# Shaping a minibinder for a PhnB-like protein

The target is a PhnB-like domain-containing protein from Burkholderiales: MPVLDPYLFFDNNASEAMHFYARTLGGKIEFEQKVKGSPGWESMPPEVAEQAMHIAMSLGDRRLMASDSCGQPFNGRRGVSLSLSYTDLAEARRHFDALADGGKVIMPLGETFWAEAFGMLEDKFGTAWMINGGQKAV

The starting design is a 74-residue minibinder: SKYDIQPIEFNENGYLRALVRSKKDGKEVAVGFDTKKDSKERIKKISKQAAEVLGDPELAEVLREKILRLLGLN

A model of the two together, with the target as the first chain:
């Protein structure tokens, strides 16, 4: 059975974003490597030295991974959202509100026909999230 | 094989980024290459430095060979 873990690219703020996700969602940063000190980094532009070469956060049995562009073109993220599912509606509300701080609420967290609580947001780092709490059984 | 190589980026400019993981202890290092411009000598240096980070100097030659094959520089 394959394992599916998301990989995100950021524009010079992957470390800030990933540490924010770890604090907010109760994850743990398991690996963090900057461009500075990476194999071959001396020939890279000096302005990218503090950018993230690779970061991995554990969240339950899943991983969220990320890196910065490191001098490569960055075109943003489109057509992708990360979905978080909760049995604890208070936790879903807390995480929704924290992730949305400084970002955009696309759909306020509220009841739907499939969930006690559902909402959509784009956080301040450009990551799109869906919060799905108290899902009605299928 | 003593390691896994997981490509994590290959963009339109030919930049390749990969995660190298030792199967022995799970230690990891990320590496990046310009597949259009990097010389065989730079690839050798990167492979050696990655092997040092992973604590396995024998990895350097295996890494170099796999990277060169991936880049079509036989």
């Amino acid at each position: 059975m394959p394992v599916l873990d998301p990989y995100l690219f950021f524009d010079n703020n992957a470390s800030e974003a990933m540490h924010f996700y770890a604090r907010t969602l109760g994850g743990k940063i398991e690996f963090e490597q900057k461009v500075k000190g990476s194999p071959g980094w001396e020939s890279m532009p000096p302005e990218v030295a503090e950018q993230a070469m690779h970061i991995a956060m554990s969240l339950g049995d899943r991983r969220l991974m990320a890196s910065d562009s490191c001098g490569q073109p960055f075109n943003g993220r489109r057509g992708v959202s990360l979905s978080l599912s909760y049995t604890d509606l208070a936790e879903a509300r807390r995480h929704f509100d924290a992730l949305a701080d400084g970002g955009k609420v696309i759909m306020p967290l509220g009841e739907t026909f499939w969930a006690e609580a559902f909402g959509m947001l784009e956080d301040k780092f450009g990551t799109a999230w869906m919060i799905n709490g108290g899902q009605k059984a299928v | 094989s003593k390691y896994d190589i997981q490509p994590i980026e290959f963009n339109e400019n030919g930049y390749l980024r990969a995660l190298v993981r030792s199967k022995k202890d799970g230690k990891e290092v990320a590496v990046g290459f310009d597949t259009k411009k990097d010389s065989k000598e730079r690839i050798k240096k990167i492979s050696k430095q990655a092997a040092e980070v992973l604590g396995d100097p024998e990895l350097a030659e295996v890494l170099r060979e796999k990277i060169l094959r991936l880049l079509g520089l036989n």

The target's site includes strand residues Tyr7, Phe9, Met53, His54 and Ser67, a loop and helix running from Pro39 to Met44, and a loop carrying Cys70 and Gln72. The binder faces it with three strands and a helix, and every substitution is in the binder. All structures and outcomes here are computed, and none has been tested by experiment.

## Trial 1

What do Gln6Met, Ile8Met, Arg17Ile and Val29Asn do to the starting design?

They are expected to reduce affinity. Binder Arg17, on the second strand, hydrogen-bonds to target Ser67 and the backbones of Met53 and Asp68, which isoleucine's side chain cannot do. The variant has no reliable placement, so that explanation is an inference.

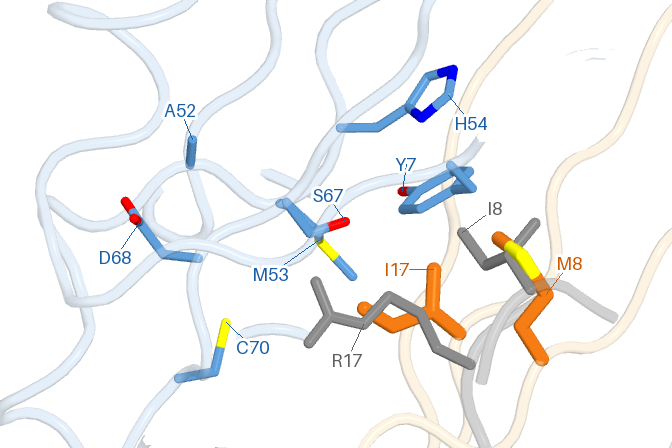
Arg17Ile and Ile8Met near target Tyr7, Met53 and Asp68, with old side chains gray, new ones orange and target residues blue. The close-ups each come from a single predicted structure, whose polar contacts are dashed; a bond that most other predictions lack is treated as absent in the text.

## Trial 2

How do Arg17Tyr, Glu28Arg, Ala30Phe and Arg42His fare?

The calculation strongly disfavors them and finds no trustworthy arrangement. Both arginines that hydrogen-bond to the target are gone, and phenylalanine may crowd the third strand where binder Ala30 meets target Gln33.

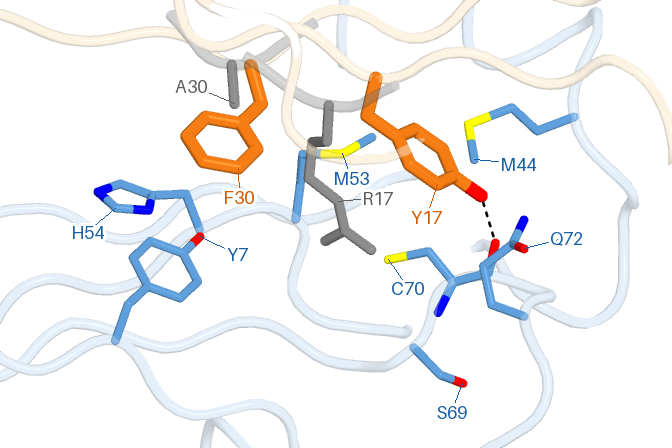
Arg17Tyr and Ala30Phe near target Met53, His54 and Cys70.

## Trial 3

What about Glu9His, Leu19Phe, Glu28Lys and Ala30Ser?

This variant is predicted to bind more weakly. The original residues touch target Phe9, His54, Phe31 and Gln33, respectively. With all three strands altered and the new placement uncertain, no single cause stands out.

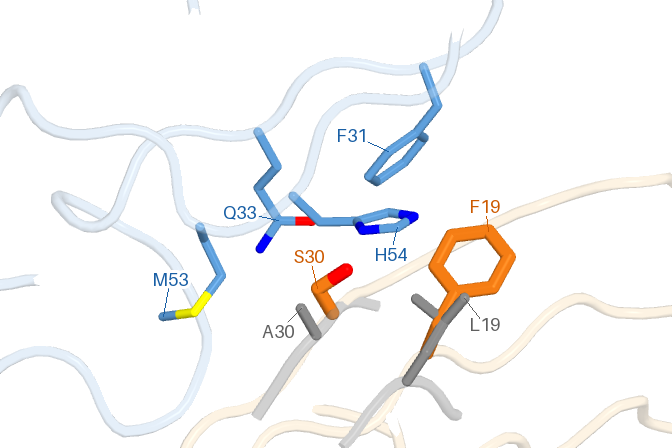
Ala30Ser and Leu19Phe near target Phe31, Gln33 and His54.

## Trial 4

Do Leu19Val and Lys44Glu make a difference?

Predicted affinity is essentially unchanged. Valine rests against target His54 as leucine does, suggesting that a smaller hydrophobic group suffices. Binder position 44 has no consistent contact with either charge. The starting design remains the running best.

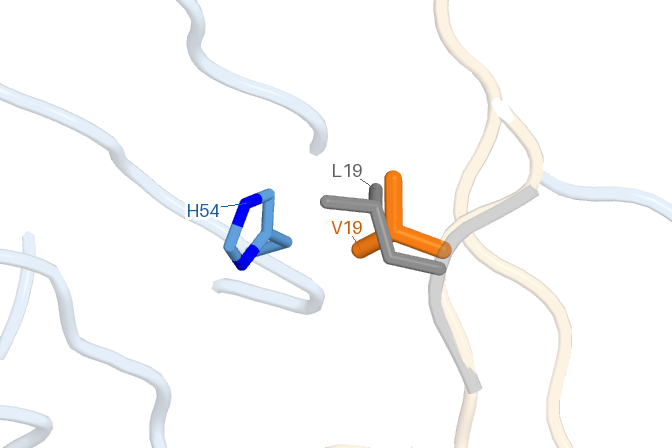
Leu19Val beside target His54.

## Trial 5

What follows from Arg21Trp and Ile46Asp?

The calculation is indifferent, and neither is kept. Tryptophan removes a positive charge near target Arg63, while aspartate in the binder's helix gives up most of isoleucine's packing on target Pro39 and Gly40. A gain and a loss may cancel, or both may be minor.

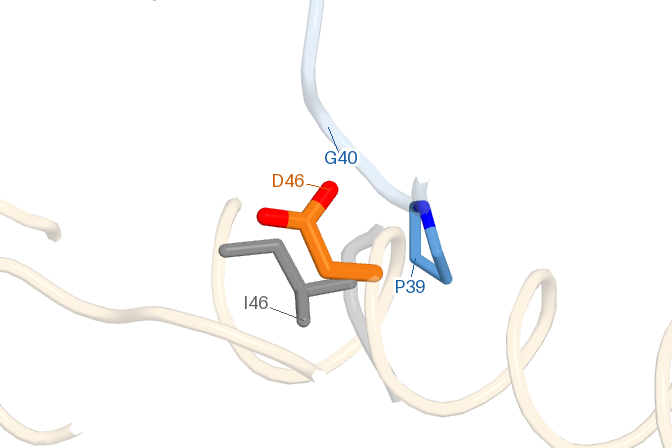
Ile46Asp beside target Pro39 and Gly40.

## Trial 6

Where do Glu9Asn and Gly32Tyr take the design?

The pair is expected to enhance affinity greatly and becomes the running best. On the third strand, Gly32 only brushes target Met53, whereas Tyr32 packs against target Gly40, Ser43 and Met44 and forms a backbone hydrogen bond with Pro39. Binder Asn9 makes only light contacts, so the ring's new packing is the likelier cause, though it is not tested alone.

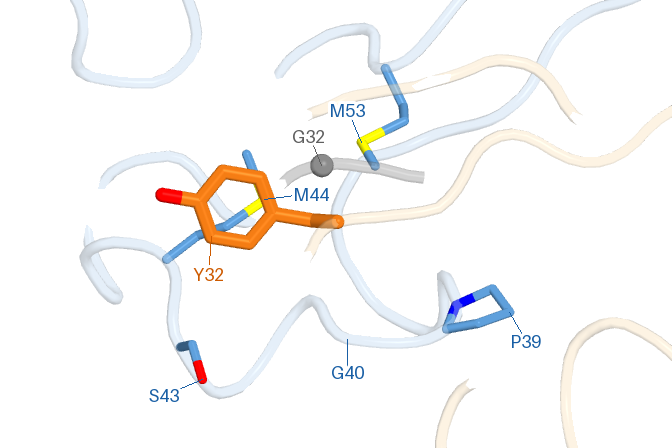
Gly32Tyr among target Pro39, Gly40, Ser43 and Met44.

## Trial 7

How does this design take Gln6Met, Tyr15Leu, Arg17Lys and Arg42Tyr?

It is predicted to bind much more weakly. Leu15 hardly reaches target Gln72, and Lys17 loses arginine's contacts with target Asp68 and Cys70. In the binder's helix, Arg42's salt bridge to target Glu42 becomes a hydrogen bond from neutral tyrosine. These losses probably add up.

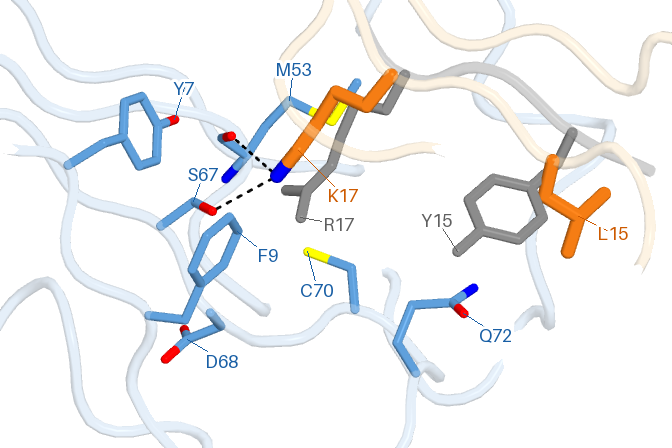
Arg17Lys and Tyr15Leu near target Asp68, Cys70 and Gln72.

## Trial 8

What happens with Val31Tyr and Tyr32Arg on the third strand?

A large reduction in affinity is expected. Both positions still touch target Pro39, and Arg32 reaches target Ser43 and Met44, but packing on Gly40 disappears. A flexible, charged chain may cover this patch less well than a ring, or Tyr31 may be too bulky.

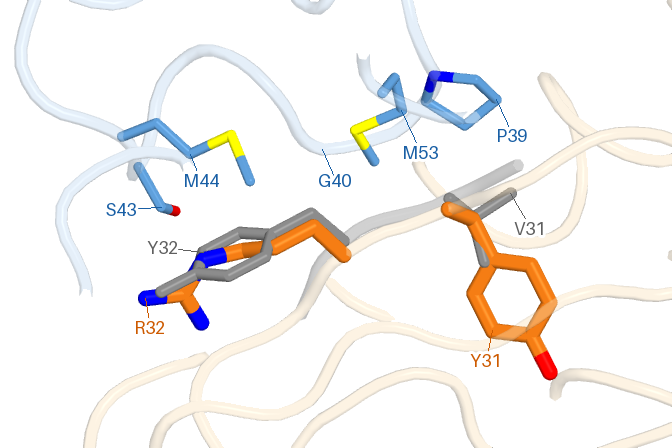
Tyr32Arg and Val31Tyr near target Pro39, Gly40 and Met44.

## Trial 9

How do Asn9Gln, Arg17Met and Ala50Ile compare with the running best?

They are disfavored by the calculation. Gln9 gains hydrogen bonds to the target backbone at Asp68 and Ser69, and Ile50 keeps the contact with target Pro39. Met17 preserves arginine's packing on target Met53 and Cys70 but none of its hydrogen bonds, suggesting that the polar tip matters.

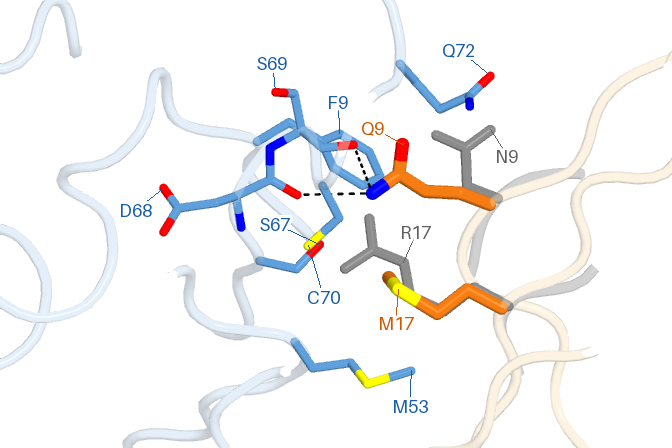
Arg17Met and Asn9Gln near target Met53, Asp68 and Ser69.

## Trial 10

What is the effect of Tyr32Gly with Gln49Ala?

Predicted binding is much weaker. Ala49 still touches target Pro39, and Gly32 keeps its backbone hydrogen bond there, but the packing on target Gly40, Ser43 and Met44 goes. The backbone bond apparently cannot stand in for the ring.

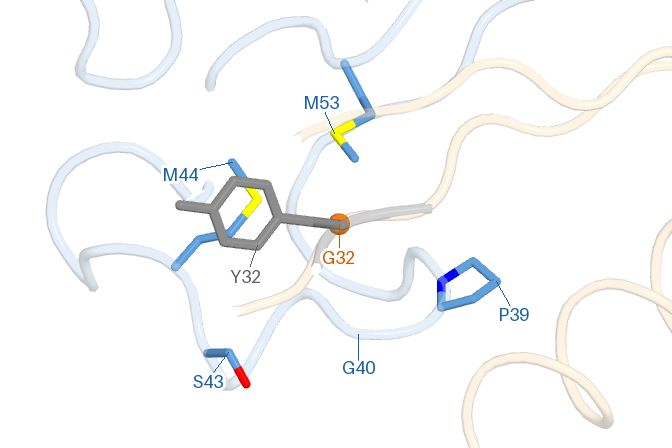
Tyr32Gly beside target Pro39, Gly40, Ser43 and Met44.

## Trial 11

And if Tyr32Gly accompanies Arg17Lys?

The calculation strongly disfavors this pair too. Here lysine reproduces arginine's contacts, so suspicion falls on the missing ring. Binder Tyr15 shifts from target Gln72 to Ser43, apparently without making up the loss.

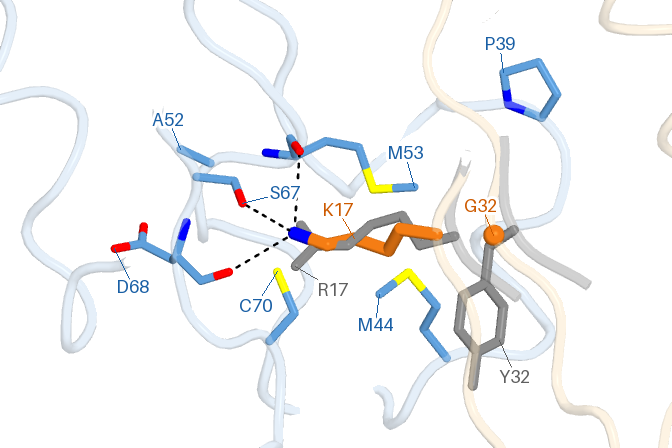
Arg17Lys and Tyr32Gly near target Pro39, Met44, Met53 and Asp68.

## Trial 12

What comes of Val29Leu, Asp34Val and Arg42Asp?

They are expected to reduce affinity. Leu29 keeps the packing on target Pro39, and Val34 grazes target Ser43. The clearest loss is the salt bridge to target Glu42, whose negative charge would tend to repel the new aspartate.

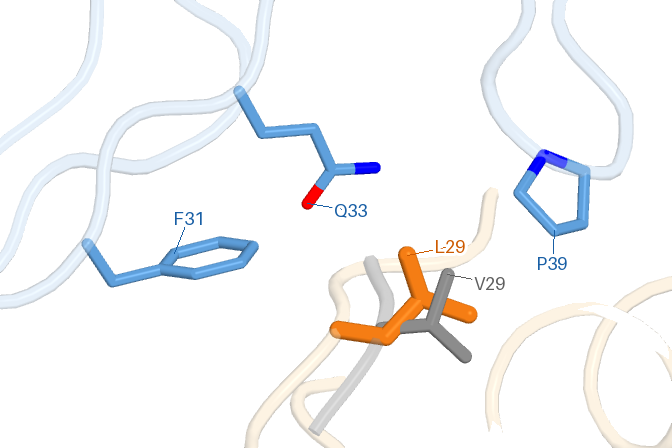
Val29Leu near target Phe31, Gln33 and Pro39.

## Trial 13

How does the design respond to Tyr15Phe, Arg17Lys, Tyr32Gly and Glu52Lys?

Far weaker binding is predicted. Phe15 leaves target Gln72 for Ser43, Met44 and Pro45, Lys17 loses packing on target Cys70, and Lys52 stays clear of the target. The absent Tyr32 ring is again a plausible cause.

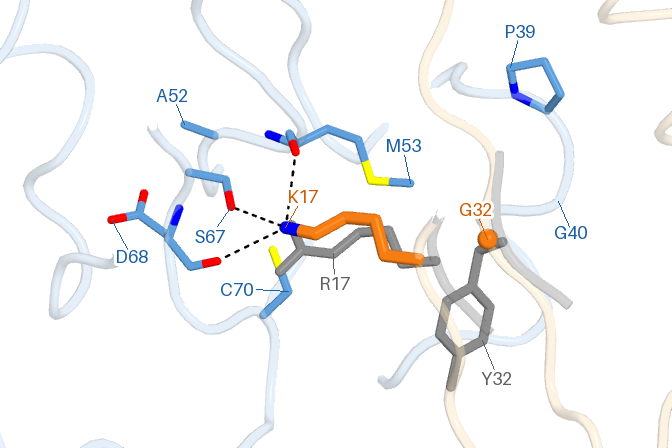
Arg17Lys and Tyr32Gly near target Pro39, Met53 and Cys70.

## Trial 14

What do Asn9Asp, Lys45Glu and Leu54Met bring?

They are favored by the calculation and carried forward. Asp9 packs on target Phe9, which asparagine only grazes, and the unchanged binder Glu28 gains contacts with target Phe31 and His54. Neither helix substitution makes a lasting contact, and Glu28 gains the same contacts in trial 12, so the explanation is incomplete.

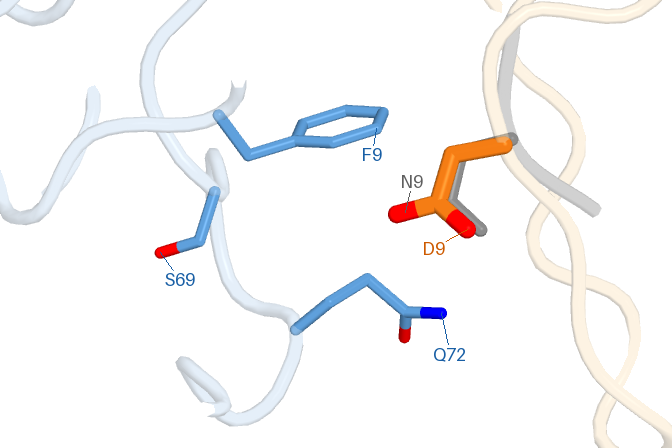
Asn9Asp near target Phe9, Ser69 and Gln72.

## Trial 15

What do Arg17His and Val53Ile do to the new running best?

They are expected to reduce affinity sharply. Ile53 adds packing on target Pro39, but His17, probably too short, keeps only the contacts with target Met53. Neighboring binder Tyr15 also loses its hydrogen bonds to the backbones of target Ser69 and Cys70.

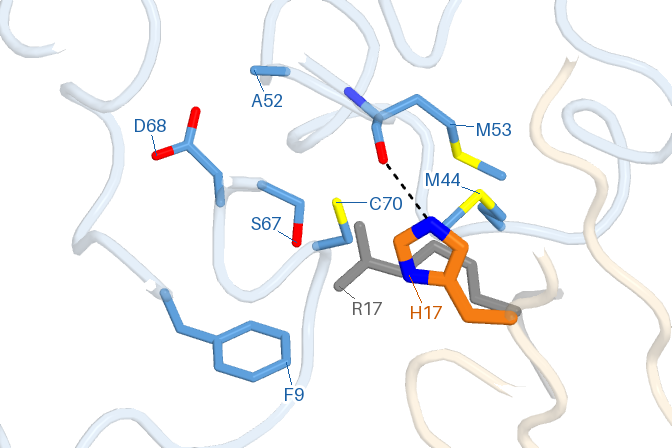
Arg17His near target Met53, Ser67, Asp68 and Cys70.

## Trial 16

What is the verdict on Tyr15Thr and Arg42Tyr?

The pair is heavily disfavored by the calculation. In the running best, Tyr15 packs on target Met44, Cys70 and Gln72 and hydrogen-bonds to the Ser69 and Cys70 backbones; little threonine merely skims Gln72. The salt bridge to target Glu42 also goes, so either substitution may be responsible.

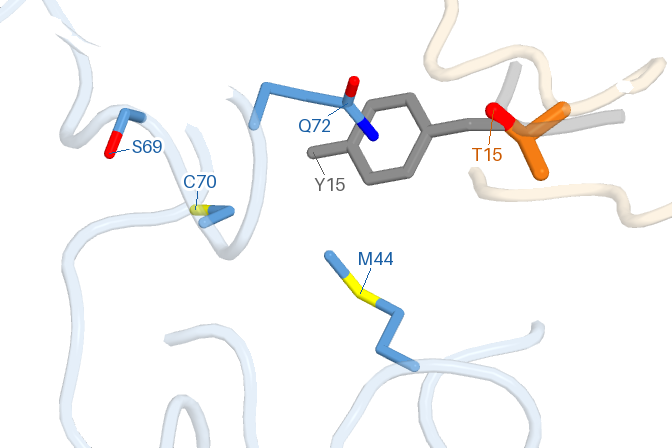
Tyr15Thr near target Met44, Ser69, Cys70 and Gln72.

## Trial 17

Where do Ile8Val, Arg17Gln, Leu19Pro and Val31Arg lead?

The variant is predicted to bind far more weakly and cannot be placed with confidence. Proline may disrupt the second strand, valine offers less surface to target Tyr7 and Phe9, and glutamine lacks arginine's reach.

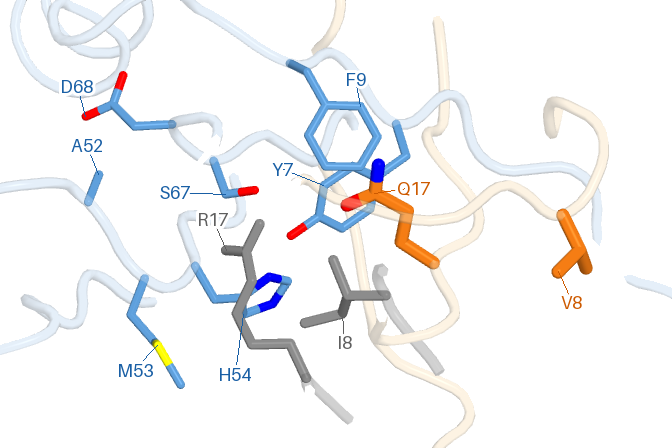
Arg17Gln and Ile8Val, overlaid on the earlier design's pose, near target Tyr7, Phe9 and Met53.

## Trial 18

What about Asp9Glu, Arg17Trp and Val31Trp?

A steep fall in affinity is expected, with no dependable bound structure. Tryptophan may be too bulky where binder Val31 meets target Pro39, and at position 17 it is unlikely to reproduce arginine's several hydrogen bonds.

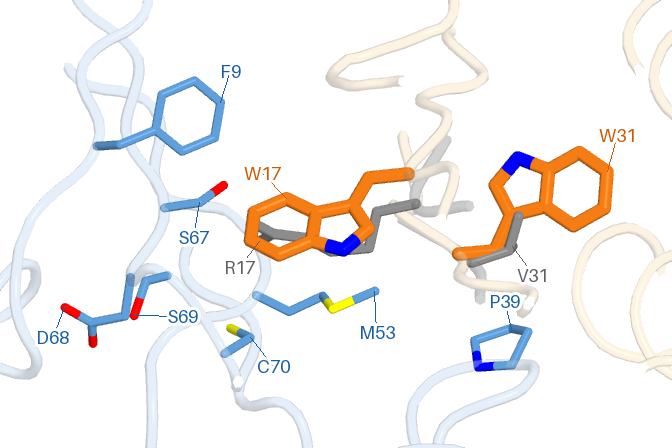
Arg17Trp and Val31Trp near target Pro39, Met53 and Asp68.

## Trial 19

How do Phe10Ser, Thr35Ser, Asp38Asn and Gln49Arg fare?

This variant is predicted to bind more tightly and becomes the running best. Ser10 hydrogen-bonds through its backbone to target Gln72, and Asn38, in a binder loop, bonds to target Ser43; their predecessors only brush those residues. Arg49 keeps the packing on target Pro39 but loses a bond to Gly40, and Ser35 has no regular contact. The new hydrogen bonds may explain the gain.

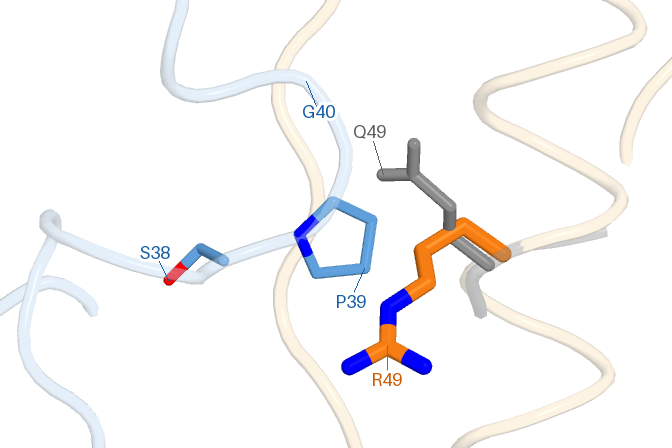
Gln49Arg beside target Ser38, Pro39 and Gly40.

## What the target wants

The best design overall combines trials 6, 14 and 19, and is predicted to bind much more tightly than the start, with a confidently modelled interface: SKYDIQPIDSNENGYLRALVRSKKDGKEVAVYFDSKKNSKERIKEISKRAAEVMGDPELAEVLREKILRLLGLN

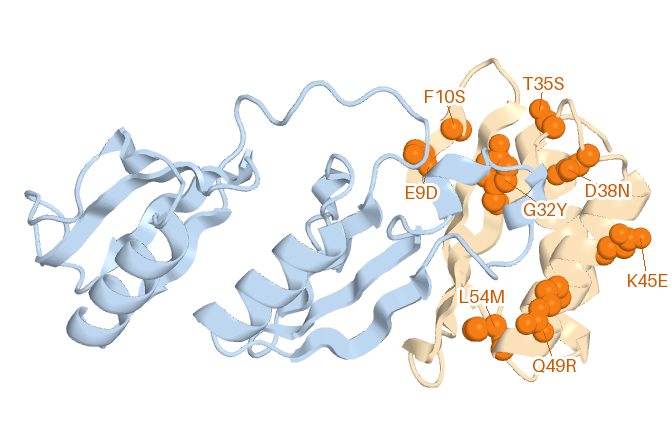
The final complex, with the target pale blue, the binder pale orange and side chains that differ from the start as orange spheres.

Substitutions always come in groups here, so lessons about single positions are inferences. The predictions favor binder Tyr32, whose ring covers target Gly40, Ser43 and Met44, and binder Arg17, long and polar enough to bond to target Met53, Ser67 and Asp68. They also favor binder Tyr15 against the target's Ser69–Gln72 loop and a positive charge at binder position 42, opposite target Glu42.

Around these, the favored designs keep compact hydrophobic residues at binder positions 29, 31 and 50 against target Pro39, a short polar residue at 9, and hydrogen bonds from positions 10 and 38. Binder position 19 appears to accept leucine or valine. The predictions argue against removing either tyrosine ring, replacing Arg17 or Arg42, or putting a large side chain at binder position 31.